Client: This site combines a strongly acidic helical face with a small nonpolar patch and a pair of arginines to one side. How does a binder cover the patch while satisfying the charges around it?

The target is a bacterial carboxymuconolactone decarboxylase-like domain-containing protein: MQRFTEAVEAQGLERSLVELVKIRASQVNGCAYCIDMHVLDAEAYGESHQRMHALAAWRETPFFTARERAALAYAEAATRLDHDEIDATLAVAQDHFTEDELVRLAWVVAMINTWNRVAISARATPGHHTPRARS

The starting nanobody is: QVQLQESGGGLVQAGGSLRLSCAASGITGRIVLMAWYRQTPGKQRERIAIITKRGKIRYVDSVKGRFTISRDDAKNTMYLQMNSLIPEDTAVYYCNLYLEDGGYIVSFWGRGTQVTVSS

Backbone model:
Amino acid sequence: MQRFTEAVEAQGLERSLVELVKIRASQVNGCAYCIDMHVLDAEAYGESHQRMHALAAWRETPFFTARERAALAYAEAATRLDHDEIDATLAVAQDHFTEDELVRLAWVVAMINTWNRVAISARATPGHHTPRARS
Amino acid sequence: QVQLQESGGGLVQAGGSLRLSCAASGITGRIVLMAWYRQTPGKQRERIAIITKRGKIRYVDSVKGRFTISRDDAKNTMYLQMNSLIPEDTAVYYCNLYLEDGGYIVSFWGRGTQVTVSS
Repeated sequence: MQRFTEAVEAQGLERSLVELVKIRASQVNGCAYCIDMHVLDAEAYGESHQRMHALAAWRETPFFTARERAALAYAEAATRLDHDEIDATLAVAQDHFTEDELVRLAWVVAMINTWNRVAISARATPGHHTPRARS
Repeated sequence: QVQLQESGGGLVQAGGSLRLSCAASGITGRIVLMAWYRQTPGKQRERIAIITKRGKIRYVDSVKGRFTISRDDAKNTMYLQMNSLIPEDTAVYYCNLYLEDGGYIVSFWGRGTQVTVSS
């Protein structure tokens, strides 16, 4: 799973975007373990505290690009598995992502949702993650 | 004020055809997706056809091959051509529209039009 996750992420989406999507999906699912991990990873990649703290209310801020907003909207819809909203958010995302990028984004969202479910079910305790060195 | 007006419903015999129209007015953003739904008494609304702004079309299996969704962007109007109608197609048909403005995606609904297919 982790090796597959790394291969998918290495294939063309910017790391900043991937971490924002993972944090947002984890917030929607209420996964403290995954929020802790991906906030620390995002910080290690240089993500600002302002953007991370505002992420739960991203629609109300000017802090995110149109591409980031499209990915976040999709991530929320796909996390809730709202079929109608998935179609609407993908229609917007087609203006900001290539078809290959949309496939990768869908896998990122699916994989973080998998980890959210595992971590919640296992009652995983946050606070022990050490981010890898920024490249 | 965004308003959606369906028209073209009515009574038709099994095997017949109808063409539904949905005219949109008051559009203040960008149309990203339009859809047709239907609802029979006692059931939840079912989305039966969609068309995205890029022209991507999908149907549920129960109408595929019989119904055709289309749009006229100049008129902000969507259509549903319904052929080979069967009594099970009897329902209220609703137009649905998604707009995007400033990263917000908001949907709007028409009031519905009745389609009745007699056997």

Consultant: All structures and binding effects here are predictions, and none of these binders has been made or tested. Numbering is sequential along each chain, not an antibody scheme.

Initially, binder R47 and R58 form salt bridges with target D87, and R47 also pairs with D84. Binder R30, K53 and R54 pair with target D95, while I105 covers the target's A88, T89 and V92.

Client: Should the mutation K to I at position 56 be avoided?

Consultant: Not necessarily; it is predicted to be neutral. Either side chain only grazes target Q94, so this CDR2 charge seems dispensable. The starting sequence remains the working design.

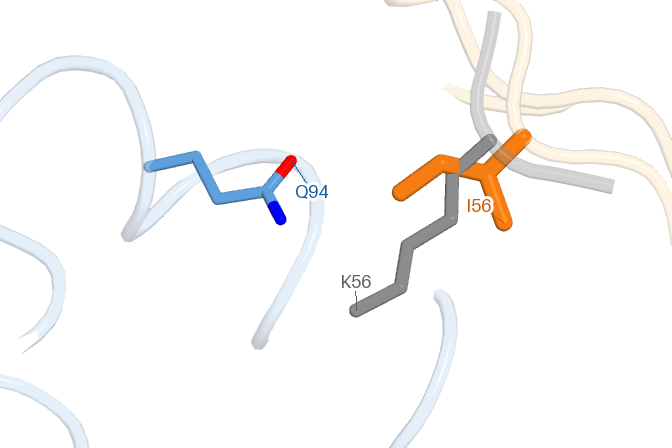
K to I at position 56 near target Q94, with the old side chain gray, the new one orange and target residues blue. In every panel, a dashed line is a polar contact in that particular model; the text follows the consensus of the predictions, so the two can differ.

Client: Is Y to T at position 98 expected to keep, gain or lose binding?

Consultant: Likely to keep it. In CDR3, threonine gives up most of tyrosine's contact with target A88, but binder V32 and L33 now pack there, perhaps compensating. Tyrosine stays.

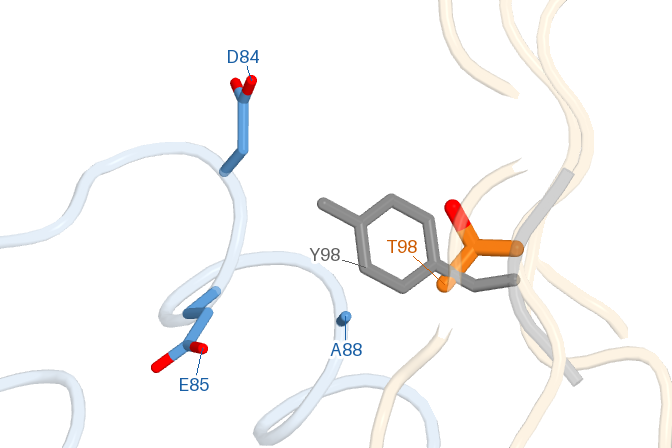
Y to T at position 98, with target D84, E85 and A88.

Client: True or false: G to Y at position 102 would favor binding.

Consultant: False; predicted binding is about the same. This CDR3 residue hydrogen-bonds to target R69 through its backbone, and the ring adds no contact. Glycine stays.

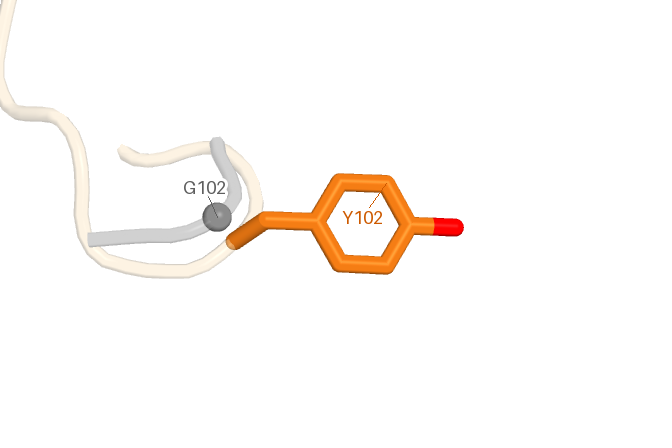
G to Y at position 102, with no target residue close enough to draw.

Client: How does V to I at position 32 compare with the working design?

Consultant: It matches closely in predicted affinity. The larger CDR1 side chain reaches target A88 as well as V92, but binder I105 loses A88 and T52 loses A91. Packing seems merely redistributed, so valine stays.

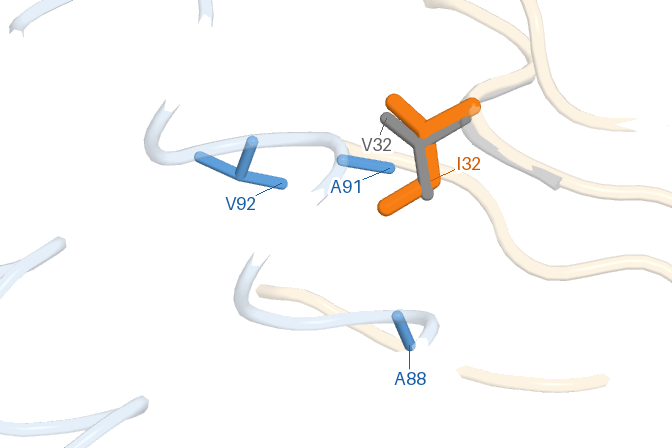
V to I at position 32, with target A88, A91 and V92.

Client: Should K to H at position 53 be avoided?

Consultant: No, it boosts predicted binding. This CDR2 residue trades its salt bridge with target D95 for a hydrogen bond, and packs against both D95 and A91. Binder R30 and R54 already supply positive charge there, so a close-fitting ring may be worth more than lysine's charge. H53 enters the working design.

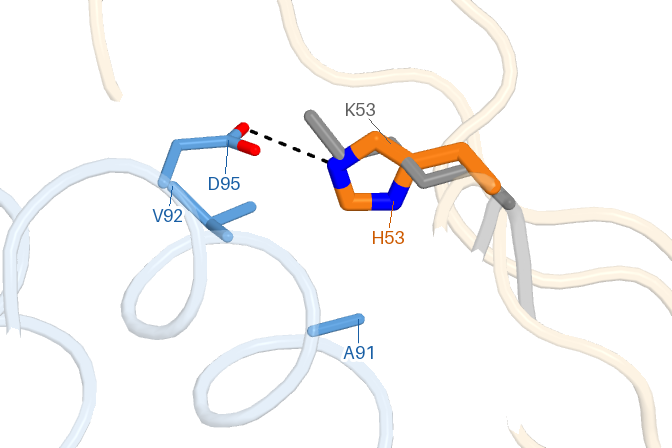
K to H at position 53, with target A91, V92 and D95.

Client: What is expected of Y to T at position 104?

Consultant: It is likely to gain binding. The CDR3 tyrosine rests against target R59 and E60 and hydrogen-bonds to E60, whereas threonine only brushes R59 and R69. Binder I105 gains packing on target V92, although other contacts are lost. Removing the ring may let the loop settle better, but the contacts alone do not explain the gain. T104 joins H53 in the working design.

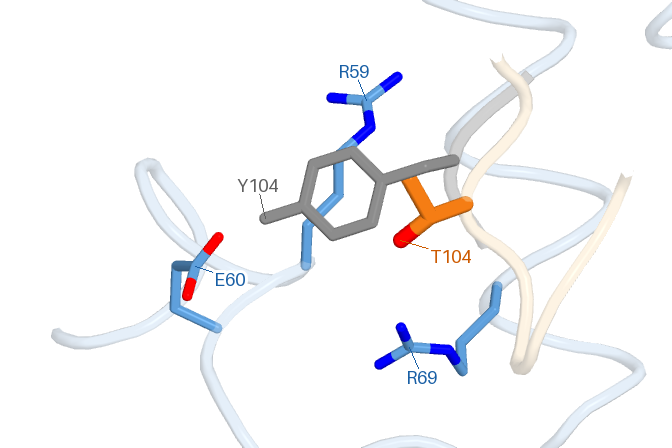
Y to T at position 104, with target R59, E60 and R69.

Client: True or false: L to K at position 33 would favor binding.

Consultant: False; predicted binding falls sharply. Like leucine, lysine packs on target D87, and it adds contact with A88, a salt bridge to D84 and a hydrogen bond to that residue's backbone. However, binder R47 loses its packing on D84, and I105 loses V92. Burying a charge at this CDR1 position probably costs more than the new bonds repay. Leucine stays.

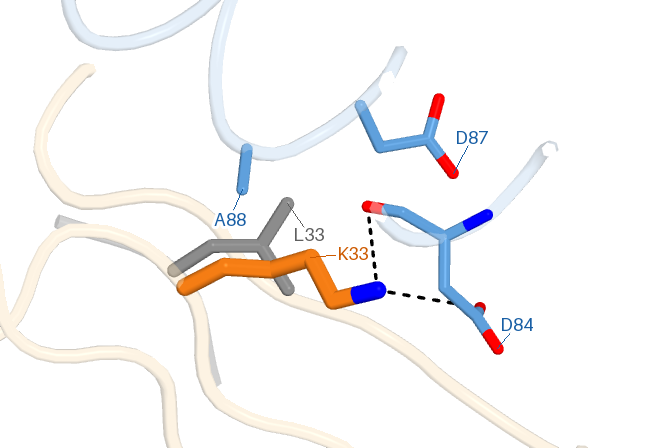
L to K at position 33, with target D84, D87 and A88.

Client: How does I to L at position 105 compare?

Consultant: Its predicted affinity is much the same. In CDR3, leucine loses target V92 but still covers A88 and T89, which apparently suffices. Isoleucine stays.

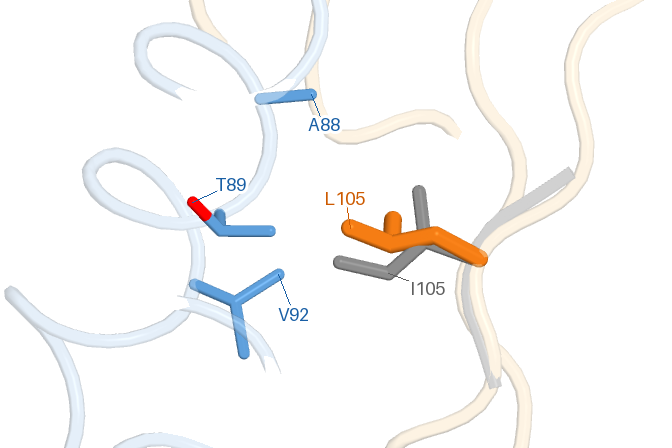
I to L at position 105, with target A88, T89 and V92.

Client: Should T to W at position 104 be avoided?

Consultant: Yes, modelled binding drops. Tryptophan packs on target R59 and E60 and hydrogen-bonds to the R59 backbone, far more contact than threonine makes, but binder I105 loses A88. As with tyrosine, a large ring may draw the loop off its best fit. Threonine stays.

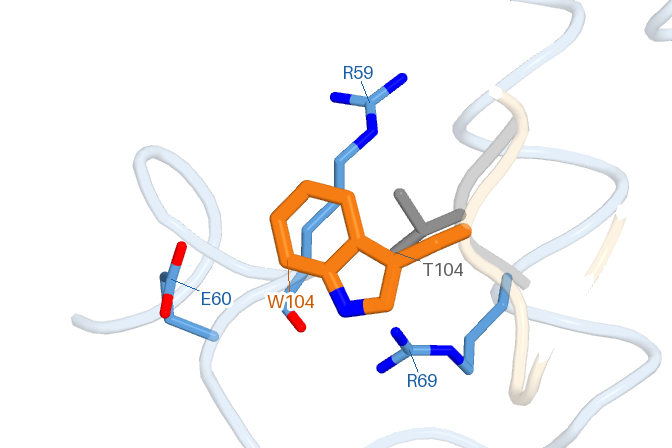
T to W at position 104, with target R59, E60 and R69.

Client: Is I to Q at position 105 expected to keep, gain or lose binding?

Consultant: Likely to lose a great deal. The nanobody adopts a different pose, with glutamine leaving target A88, T89 and V92 to pack against and hydrogen-bond with R59. A polar amide presumably makes a poor cover for that largely nonpolar patch. Isoleucine stays.

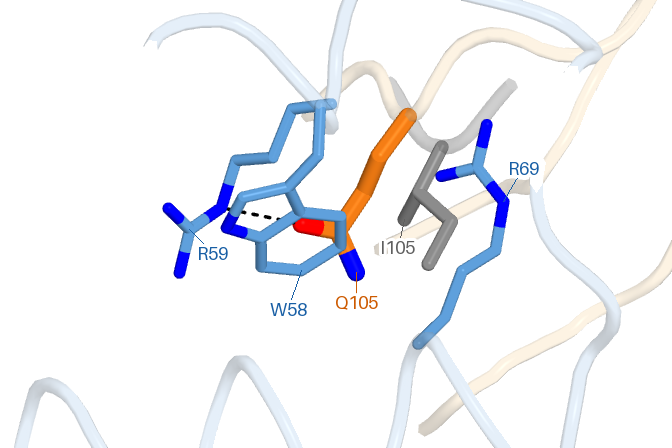
I to Q at position 105, with the old binder laid onto the new pose and target W58, R59 and R69 drawn.

Client: True or false: T to W at position 52 would favor binding.

Consultant: False; it is predicted to be far weaker. Threonine in CDR2 sits against target A91, while tryptophan lies on D87 instead, and binder R47 loses its packing on D84. The ring is probably too bulky for this space. Threonine stays.

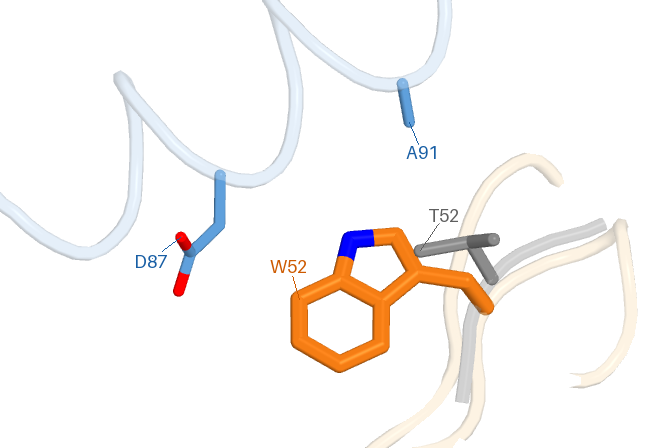
T to W at position 52, with target D87 and A91.

Client: How does G to R at position 102 compare?

Consultant: It is predicted to match the working design. The backbone hydrogen bond to target R69 persists, and arginine finds no partner. Glycine stays.

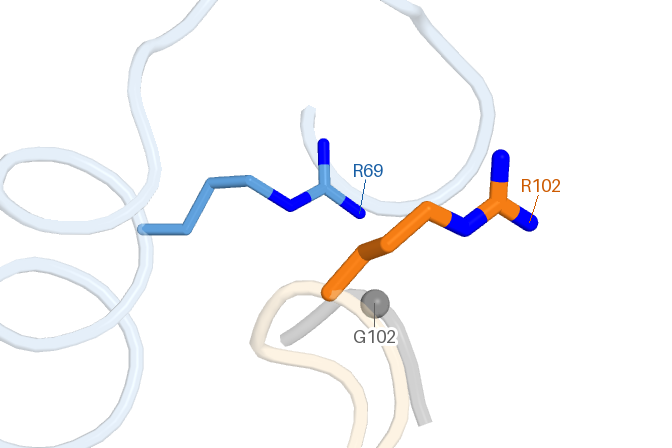
G to R at position 102, with target R69.

Client: Should G to K at position 102 be avoided?

Consultant: Not necessarily; it is computed to be neutral. Lysine keeps the same bond to target R69, as tyrosine and arginine do, suggesting that the backbone does the work. Glycine stays.

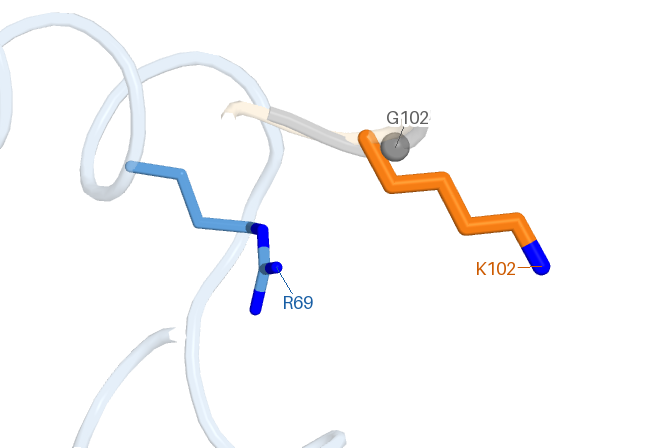
G to K at position 102, with target R69.

Client: What is expected of Y to D at position 98?

Consultant: It is likely to lose binding. Aspartate has little of tyrosine's contact with target A88, but threonine tolerates that loss. The likelier cause is negative charge near target D84 and E85. Tyrosine stays.

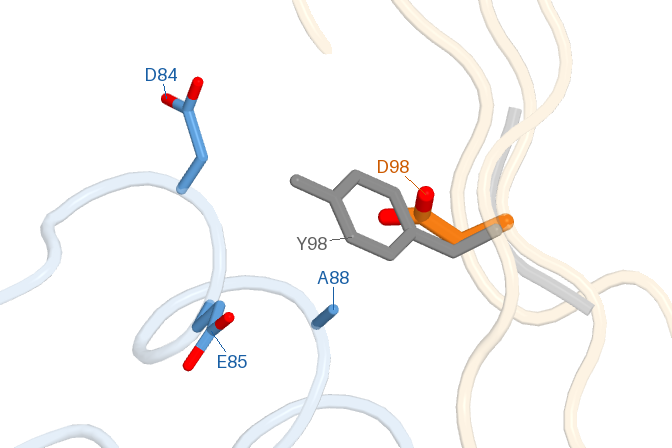
Y to D at position 98, with target D84, E85 and A88.

Client: True or false: T to I at position 104 would favor binding.

Consultant: False; predicted binding hardly changes. Isoleucine packs on target R59, which threonine only skims, to no evident benefit. Both compact, branched residues seem to suit this position. Threonine stays.

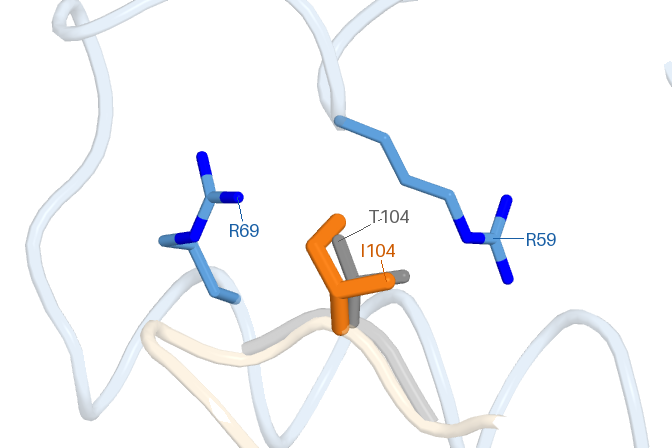
T to I at position 104, with target R59 and R69.

Client: How does Y to E at position 98 compare?

Consultant: It falls far short in predicted affinity. Tyrosine rests on target A88, but this variant has no reliable pose from which to read contacts. The result fits repulsion by the acidic helix, as inferred for aspartate. Tyrosine stays.

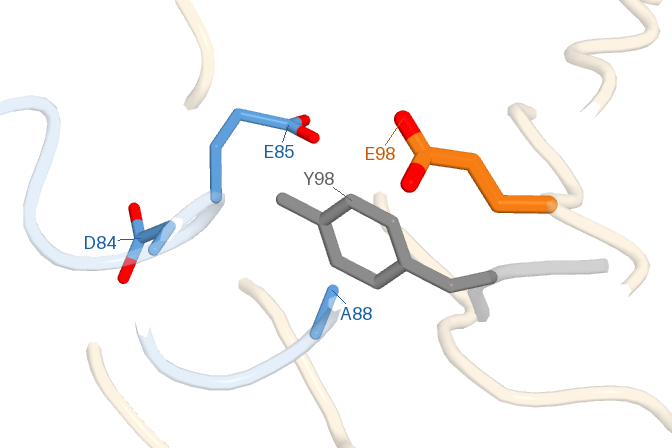
Y to E at position 98, with target D84, E85 and A88.

Client: Which design is best overall?

Consultant: The one carrying K to H at position 53 and Y to T at position 104. It is predicted to bind far better than the start, with moderate confidence in the modelled interface.

Its sequence is: QVQLQESGGGLVQAGGSLRLSCAASGITGRIVLMAWYRQTPGKQRERIAIITHRGKIRYVDSVKGRFTISRDDAKNTMYLQMNSLIPEDTAVYYCNLYLEDGGTIVSFWGRGTQVTVSS

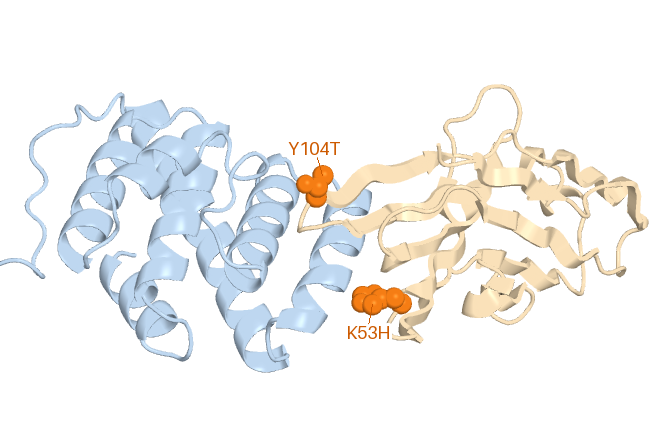
The whole final complex, with the target pale blue, the binder pale orange and the changed side chains as orange spheres.

Client: What does this target want from a binder?

Consultant: The modelled interface rests on binder R47 and R58 at target D87, R47 and Y37 at D84, and R30 and R54 at D95, though none of these binder positions is varied here. Between those charges, the predictions favor close packing: isoleucine or leucine at 105, leucine at 33, valine or isoleucine at 32, threonine at 52, and histidine at 53, where it both packs and hydrogen-bonds.

They also favor an uncharged residue at 98 and a compact one at 104, while 56 and 102 tolerate the changes tried. They disfavor acids at 98, lysine at 33, glutamine at 105, tryptophan at 52 and large aromatic rings at 104, even where these add contacts of their own.